The target is the transcriptional regulatory protein TcrA from Gordonia sp. MP11Mi, and the sequence shown may be only one of its domains: MKVLVIDDDPAIAETVRRTMVSQGWTAAVAADGITGLDAASGDDFDVIVLDIMMPGRSGYEVVRDLRRSGVWTPVLMLASAQSASSLGSSSRG
The starting design, a 65-residue minibinder, is the first parent: SAKEAFEKARKKYASIFKKAGIKEFKPEPEENLPDLSKEEKEKWYKIILKVYLLIAKEFLKILLN

Co-folded model of the target and the binder:
């Protein structure tokens, strides 16, 4: 299975990528909505993991543009905390 | 159905993701999915569920250290 991860948070993106690779799957990462839309349109992916909260182009804008261009790859959306500090620096330690 | 299984899984793992700083996972809104057959939607949610469960279990491992 081929997975595309579109997320500007490198910790989330790497965790998802590594998890998919550990299953024997192929995984690519795009760090923003513009690059992610281009990758999703240019390659055959079986599923996309898409962050909603990205600077520039949001996940909702990415999926809208993807569907308007005729690409129907399944999308699992995630909503990260409103600031990246919640993922990298909060009480975990 | 796979949709129902996905909703159950989301409830089961929601606290794990919130502890990791992820507010929620959700499928693409169904209004974006015109005229998919029942069988096409079932395949859609099966893929989504499989990916979600793998991610959820990995974040659980991270939190448990």
């Amino acid at each position: 299975m081929k997975v595309l991860v579109i997320d500007d948070d490198p910790a989330i993106a790497e965790t998802v990528r590594r998890t998919m690779v550990s299953q024997g799957w192929t995984a690519a990462v795009a760090a923003d909505g513009i690059t992610g839309l281009d990758a999703a349109s240019g390659d055959d992916f079986d599923v996309i993991v898409l962050d909603i909260m990205m600077p520039g182009r949001s996940g909702y804008e990415v999926v809208r543009d993807l569907r308007r261009s005729g690409v129907w790859t399944p999308v699992l959306m995630l909503a990260s905390a409103q600031s990246a500090s919640s993922l990298g620096s909060s009480s975990r330690g | 159905s796979a949709k129902e299984a996905f909703e159950k899984a989301r409830k089961k793992y929601a606290s794990i993701f919130k502890k990791a700083g992820i507010k929620e996972f959700k499928p693409e809104p169904e209004e974006n999915l015109p005229d998919l057959s029942k069988e096409e939607k079932e395949k859609w949610y099966k893929i989504i569920l499989k990916v979600y469960l793998l991610i959820a279990k990995e974040f659980l491992k991270i939190l448990l250290n």
The structures and the effects on binding described here are computed from models, and no experiment has tested them.

What happens when the binder's second helix takes W44Y and V51W together? In the parent, W44 rests against the target's P74, while V51 sits between the target's M20 and V47.

The pair is predicted to bind worse, so the parent stays as it is. W51 reaches the target's M1, W25, D46 and V47 but no longer touches M20, and Y44 makes only light contact with R67, P74 and V75. A likely reason is size: tryptophan is much bulkier than valine, and room for it may come at the expense of neighboring contacts. The round can't say how much either mutation contributes.

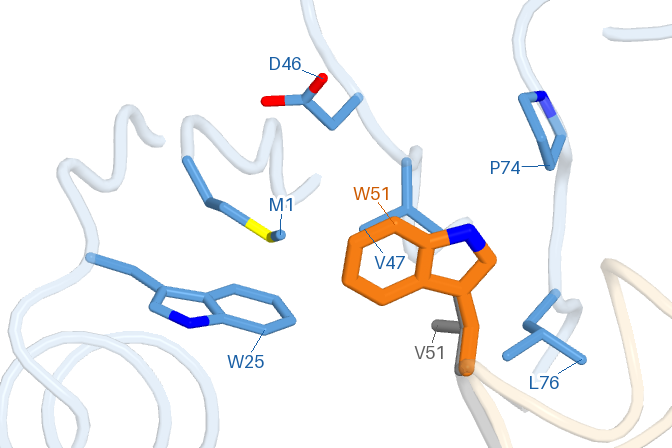
Close-up of V51W, with the old binder laid onto the new pose: the old side chain is gray, the new one orange, and the target's M1, W25, D46, V47, P74 and L76 are blue. In every panel, a dashed line is a polar contact in that particular model; the text goes by what most predictions agree on, which may be fewer bonds.

What if W44Y comes instead with L54I, further along the same helix? W44 still starts out against the target's P74, and L54 lies among the target's M20, Q23 and W25.

This pair is predicted to strengthen binding, and the design carrying Y44 and I54 becomes the parent. Y44 keeps P74 and adds a side-chain hydrogen bond to the backbone of the target's V75. I54 touches the same three residues as L54 did. Tyrosine's hydroxyl, which can hydrogen bond while the ring stays on proline, is a plausible source of the gain, but the two mutations are not separated.

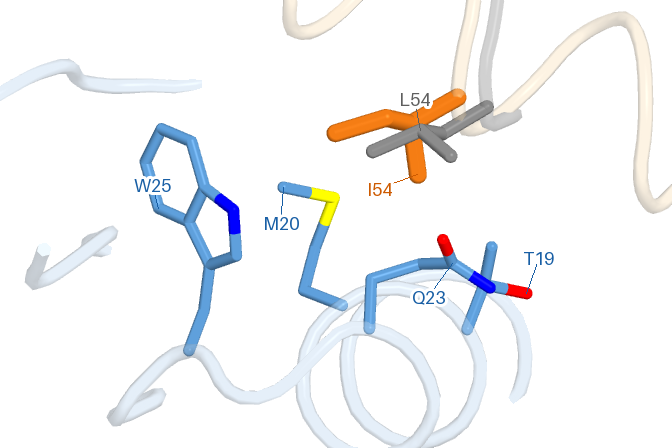
Close-up of L54I with the target's T19, M20, Q23 and W25.

Can the binder accept K19F and F25P? K19, near the end of the first helix, has no steady contact with the target. F25 is in the binder's strand, against the target's L76 and L78.

The calculation disfavors the pair, and the parent is kept. P25 still meets L76 and L78, and F19 finds no partner. Nearby, though, the backbone hydrogen bonds from the binder's G21 and K23 to the target's A81 and A79 disappear, while K23 forms salt bridges with the target's D7 and D51. Proline is a poor fit for most strands, which may be why the pairing is disturbed, though K19F could also play a part.

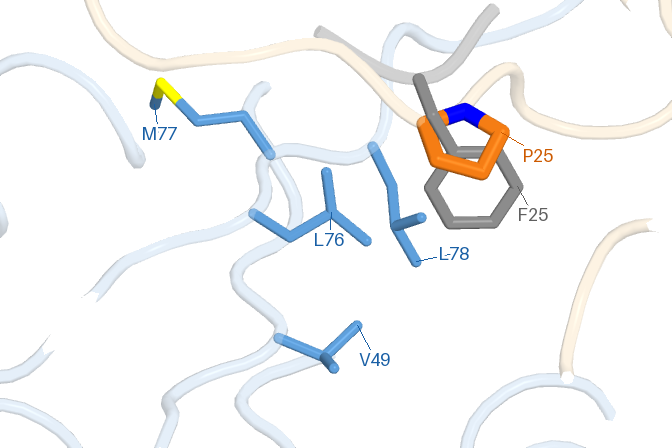
Close-up of F25P with the target's V49, L76, M77 and L78.

How does the design respond to L33G and F59L? L33 is a loop residue touching the target's W72. F59, near the end of the second helix, contacts the target's T15 and L87.

Together they are predicted to weaken binding, and neither is carried forward. G33 keeps only a faint contact with W72, and L59 has no steady contact at all. The binder's D35 and L36 also lose their hold on W72. Glycine has no side chain to offer a large aromatic residue, so some loss there is unsurprising, but the effect can't be divided between the two positions.

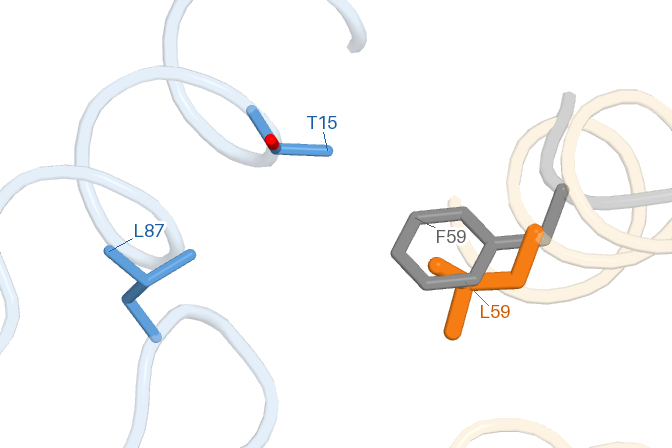
Close-up of F59L with the target's T15 and L87.

Is leucine a fair substitute for phenylalanine in the strand, when F25L is paired with L33S? F25 lies on the target's L76 and L78, and L33 on the target's W72.

The double mutant is predicted to bind worse than the parent, which remains in place. Both new residues keep the contacts of the old ones, so the direct contacts don't explain the result. What does change is next door: G21 and K23 again lose their backbone hydrogen bonds to the target's A81 and A79. Serine is also smaller and more polar than leucine, which may suit W72 less well.

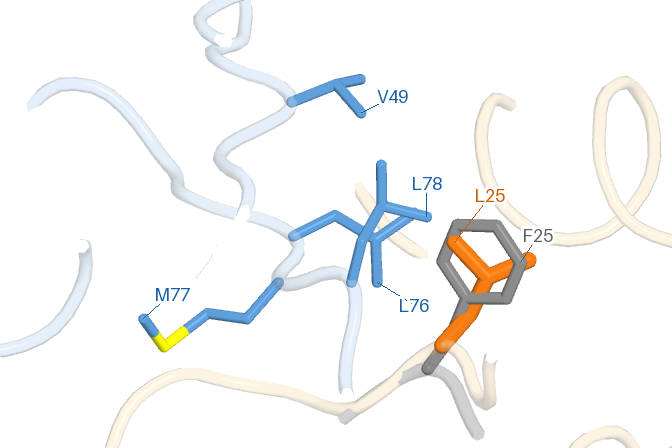
Close-up of F25L with the target's V49, L76, M77 and L78.

What does a single added hydroxyl do in F59Y? The parent's F59 touches the target's T15 and L87 from the second helix.

The mutation is predicted to be advantageous, and Y59 joins the parent. Because it is made alone, the gain belongs to it. Y59 stays on T15 but gives up L87, while the binder's I22, I47 and I55 pick up contacts with the target's I12, V47 and V16. No new hydrogen bond appears. Tyrosine keeps the aromatic ring and adds polarity, which may suit a spot beside a threonine, but the contacts only partly account for the improvement.

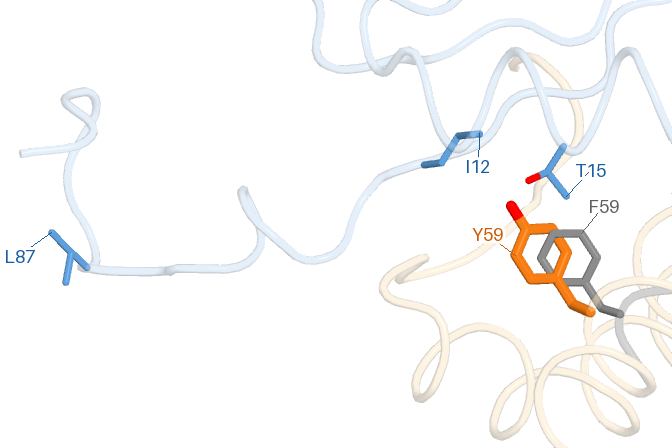
Close-up of F59Y with the target's I12, T15 and L87.

How much can depend on one methylene group? I22V trims a loop residue just ahead of the binder's strand, where I22 contacts the target's I12.

The answer here is a great deal: I22V is predicted to be severely damaging, and the parent keeps I22. V22 loses I12 and only grazes the target's A81. The neighboring G21 drops its backbone hydrogen bond to A81, and the salt bridge between the binder's E58 and the target's R18 goes too. The shorter side chain probably fills the space near I12 less well.

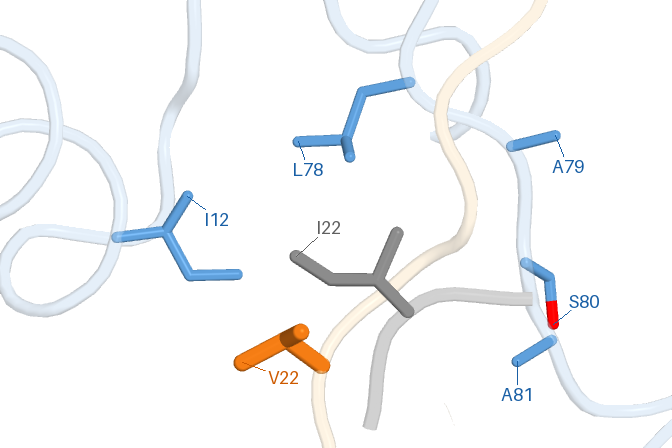
Close-up of I22V with the target's I12, L78, A79, S80 and A81.

Would the second helix do as well with I47H and E58D? I47 sits against the target's V47. E58 forms a salt bridge with the target's R18 and also touches T19.

The pair is predicted to weaken binding, so the parent carries on unchanged. H47 actually reaches more of the target, meeting D46, V47 and P74. D58 hydrogen bonds to T19 but no longer bridges to R18. Aspartate is shorter than glutamate, which may put R18 out of reach, and histidine is more polar than the isoleucine it replaces. Which change matters more is left open.

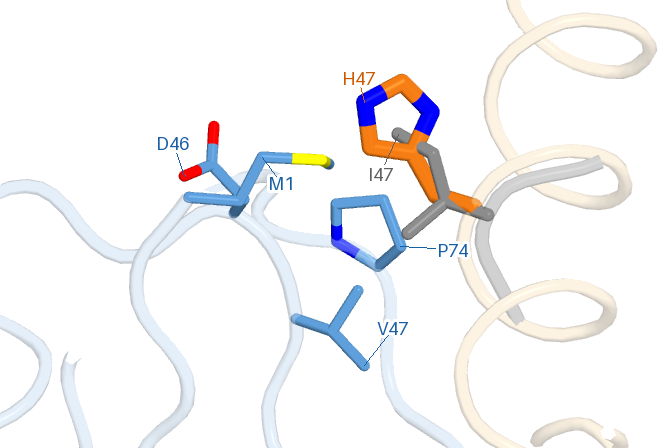
Close-up of I47H with the target's M1, D46, V47 and P74.

What do longer polar side chains do in the loop, with N32Q and L33K? N32 has only light contacts with the target's V63, R64, R67 and W72, while L33 rests on W72.

This round is predicted to bind worse, and the parent retains both residues. Q32 gains a firmer contact with R64, but K33 has no steady contact with the target. The binder's I22 also loses the target's I12. Trading a greasy leucine for a charged lysine beside an aromatic residue, with the target's arginines nearby, is a reasonable suspect, although Q32 is not ruled out.

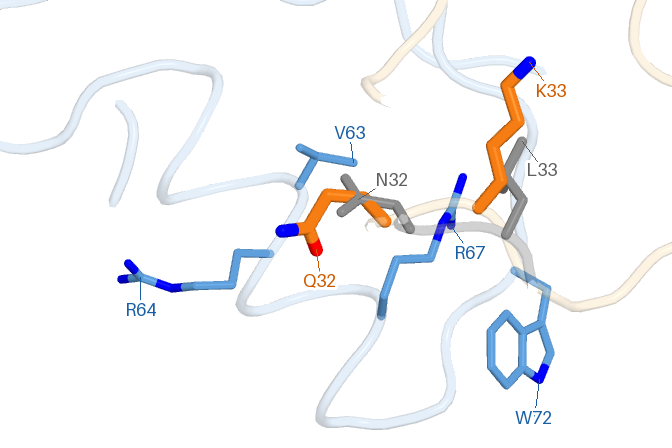
Close-up of N32Q and L33K with the target's V63, R64, R67 and W72.

Does the strand need its lysine, or will K26I do? K26 hydrogen bonds to the target's Y60, and its backbone pairs with the target's M77.

The calculation strongly disfavors K26I, and K26 stays. I26 keeps the backbone bond to M77 and settles on M77 and A79, but it can't replace the bond to Y60, since its side chain is purely hydrocarbon. The backbone bonds of G21 and K23 are lost as well. Extra greasy contact evidently doesn't make up for these losses in the model.

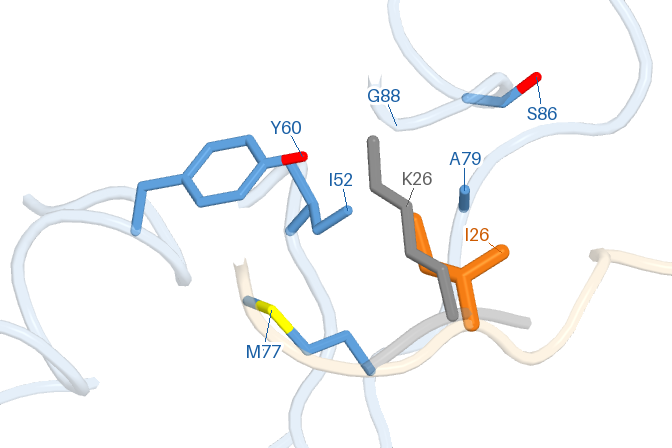
Close-up of K26I with the target's I52, Y60, M77, A79, S86 and G88.

What about P27A with N32Y, both in the loop after the strand? P27 lies only lightly against the target's V75 and M77, and N32 has its loose contacts with V63, R64, R67 and W72.

The pair is predicted to bind better, and A27 and Y32 enter the parent. A27 touches just what P27 did. Y32 makes firm contact with the target's V63 and R64, and the neighboring L33 now reaches R67. An aromatic ring can lie against both a greasy valine and an arginine, so Y32 is the likelier contributor, but P27A is not tested apart from it.

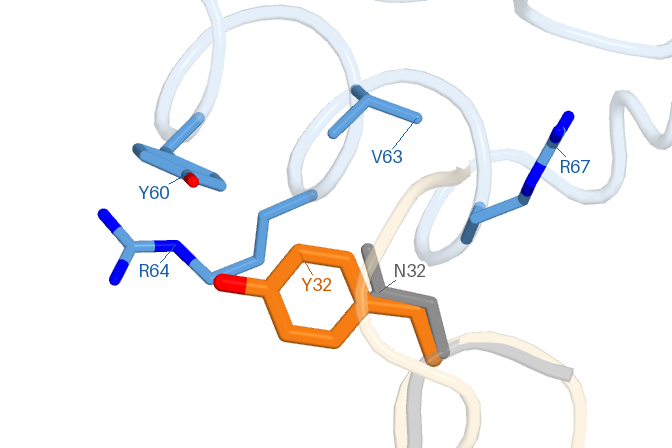
Close-up of N32Y with the target's Y60, V63, R64 and R67.

What changes with A5E and I55L? A5, in the first helix, has no steady contact with the target. I55, in the second, lies against the target's V16 and M20.

Very little: the pair is predicted to be tolerated, with binding about the same, and the parent is not replaced. E5 remains free of the target, and L55 meets V16 and T19. Leucine and isoleucine are equal in size and similarly greasy, which fits a neutral result.

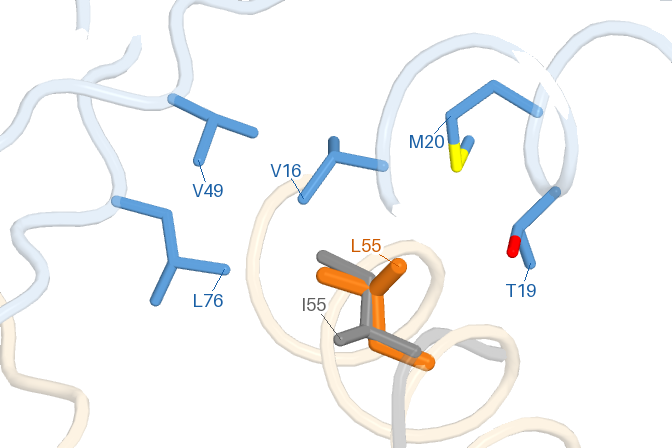
Close-up of I55L with the target's V16, T19, M20, V49 and L76.

Can a branched aliphatic residue stand in for the ring in the strand, as in F25I alone? F25 still covers the target's L76 and L78.

It can, by this estimate: F25I is predicted to be neutral, and F25 stays in the parent. I25 covers the same two residues, and the backbone bonds of G21 and K23 hold. A greasy side chain without a ring seems to be enough here.

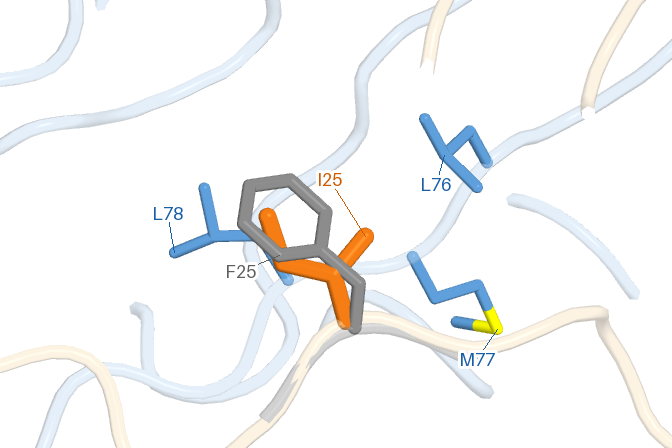
Close-up of F25I with the target's L76, M77 and L78.

Do F25I and I55L add up to something when combined? One replaces the strand residue on the target's L76 and L78, the other the helix residue on V16 and M20.

Binding is predicted to stay about level, so the parent holds. I25 keeps L76 and L78, while L55 touches V16 and T19. Both swaps exchange one greasy side chain for another, and the model shows neither a benefit nor a cost from joining them.

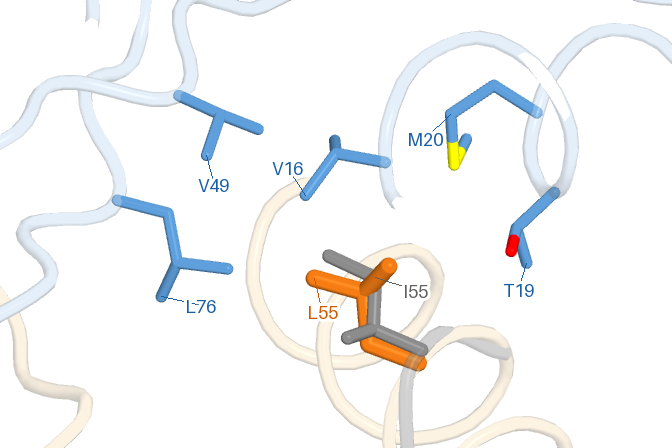
Close-up of I55L, modeled together with F25I, with the target's V16, T19, M20, V49 and L76.

And I55L with nothing else changed? The parent's I55 has its contacts with the target's V16 and M20.

The single mutation is predicted to be tolerated, with no real change, and I55 remains. L55 touches V16, M20 and T19, and the binder's V51 gains W25. These small additions bring no predicted gain, in keeping with how alike the two side chains are.

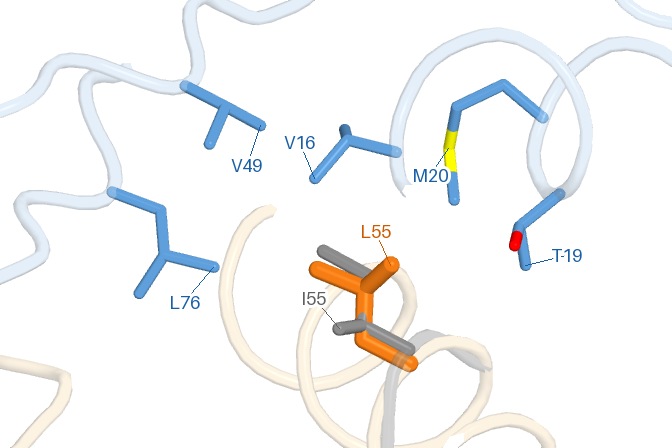
Close-up of I55L as a single mutation, with the target's V16, T19, M20, V49 and L76.

Could an acidic residue fill the lysine's place in the strand, as in K26E? K26 has its hydrogen bond to the target's Y60 and its backbone bond to M77.

K26E is predicted to be heavily damaging, and the parent keeps its lysine. E26 holds the backbone bond to M77 and touches A79, but the bond to Y60 is gone. G21 and K23 lose their backbone bonds too, although K23 gains a salt bridge with the target's D51. Glutamate is polar but shorter than lysine and opposite in charge, so polarity alone doesn't appear to be enough.

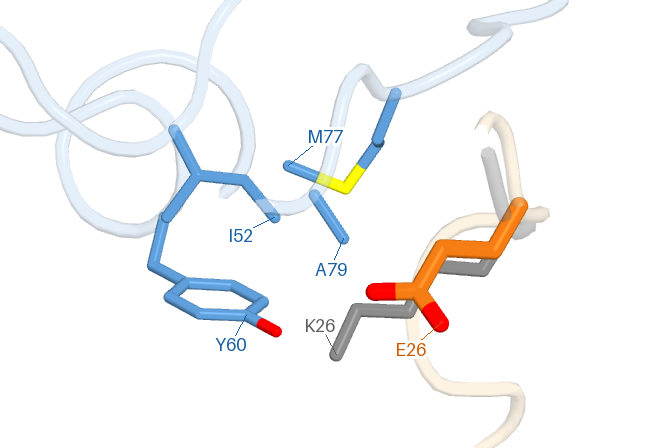
Close-up of K26E with the target's I52, Y60, M77 and A79.

How do P29K and I62F fare together? P29, in the loop, rests on the target's Y60. I62, near the end of the second helix, is only in light contact with the target's T15.

They are predicted to bind far worse, and the parent is left alone. K29 has no steady contact, F62 only brushes the target's R18, and the binder's Y32 loses R64. Proline offers a flat, greasy surface to a tyrosine and lysine does not, so P29K may well matter, but I62F is not excluded.

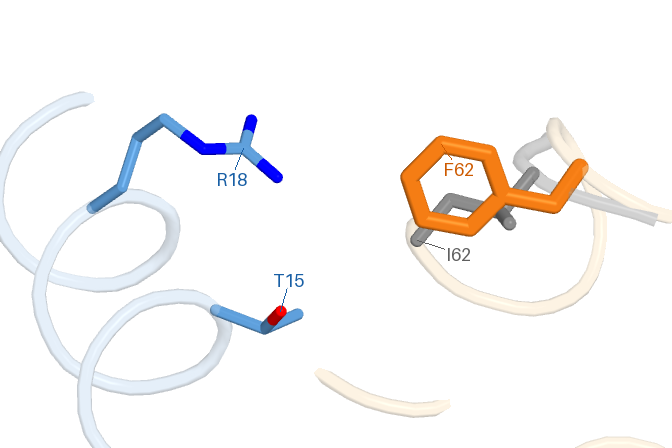
Close-up of I62F with the target's T15 and R18.

What do F25H and Y59W do to the two aromatic positions? F25 covers the target's L76 and L78, and Y59 touches T15.

The calculation strongly disfavors the pair, and both old residues stay. H25 and W59 keep the contacts of the side chains they replace. The damage shows elsewhere: G21 and K23 lose their backbone bonds to A81 and A79, and V51 loses L76. Histidine is more polar than phenylalanine, a probable handicap on a greasy patch, but the share due to Y59W is unknown.

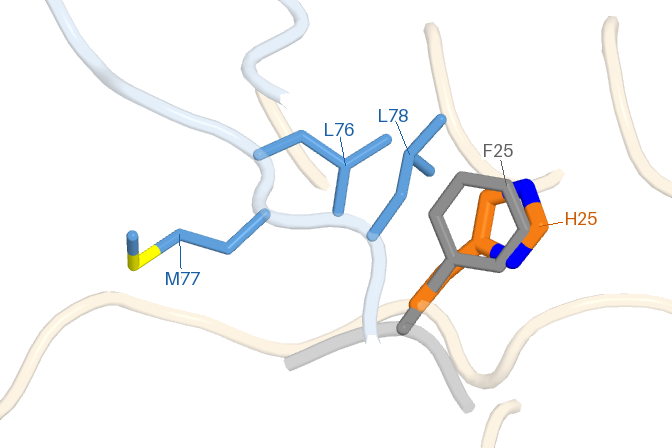
Close-up of F25H with the target's L76, M77 and L78.

What does a new negative charge do in the first helix, with S15D? S15 has no steady contact with the target.

Almost nothing: S15D is predicted to be neutral, and the parent stands. D15 has no steady contact either, and no other contact shifts, as might be expected of a residue away from the interface.

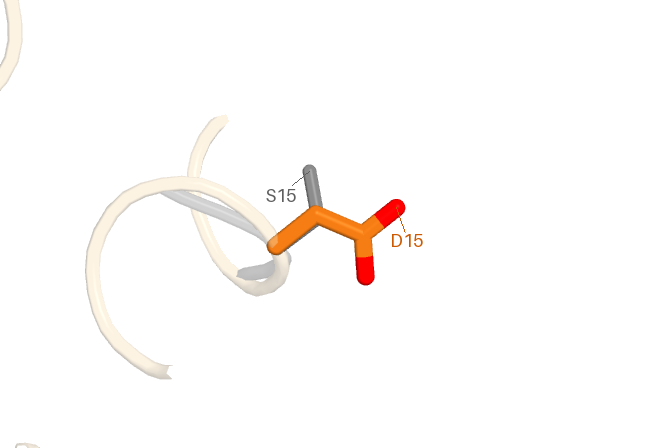
Close-up of S15D, where no target residue is close enough to be drawn.

The best design is therefore the parent from the P27A and N32Y round. It differs from the start by W44Y, L54I, F59Y, P27A and N32Y, and is predicted to bind far better than the start: SAKEAFEKARKKYASIFKKAGIKEFKAEPEEYLPDLSKEEKEKYYKIILKVYLIIAKEYLKILLN

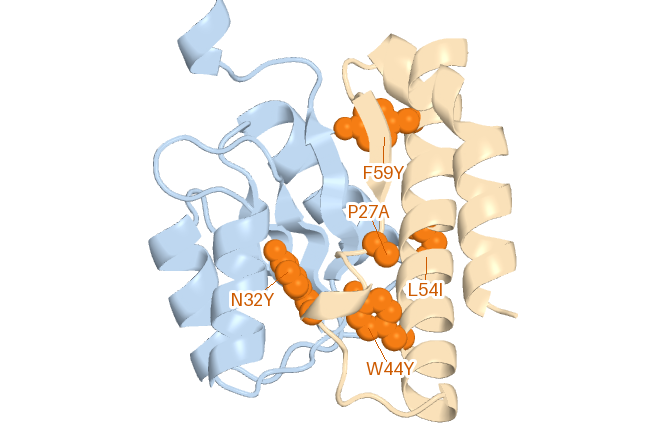
The whole final complex, with the target pale blue, the binder pale orange, and the side chains that differ from the start shown as orange spheres.

What, then, does this target want from a binder? The predictions favor a strand that stays paired with the target's edge, through the backbones of G21, K23, E24 and K26. The bonds from G21 or K23 vanish only in rounds that come out worse, and the new salt bridges K23 makes in several of those rounds don't rescue them. Some rounds fail with the pairing intact, so it looks necessary rather than sufficient.

Within that stretch, position 26 favors lysine, which bonds to the target's Y60; isoleucine and glutamate both cost a great deal. Position 22 favors the full length of isoleucine. Position 25 needs a greasy side chain on L76 and L78: phenylalanine and isoleucine serve equally well, while proline, leucine and histidine appear only in losing pairs.

In the loop, tyrosine at 32 is favored beside the target's V63 and R64, though it arrives with P27A. Leucine at 33 looks worth keeping near W72, since glycine, serine and lysine all feature in weaker designs, always with a partner mutation. Proline at 29, against Y60, carries the same kind of doubt.

On the second helix, the predictions favor greasy residues at 47, 51, 54 and 55, facing a patch that includes the target's V16, M20, V47 and W25. At 55, leucine and isoleucine are interchangeable. Tyrosine at 59 is the clearest single gain. Tyrosine at 44 can bond to the backbone of V75, but its result depends on its company: it appears in a weaker design with V51W and a stronger one with L54I.

The things to avoid are polar or charged replacements on the greasy patches, oversized side chains where the fit is already close, and anything that may unsettle the strand. Changes at positions 5 and 15, away from the target, are predicted to make little difference.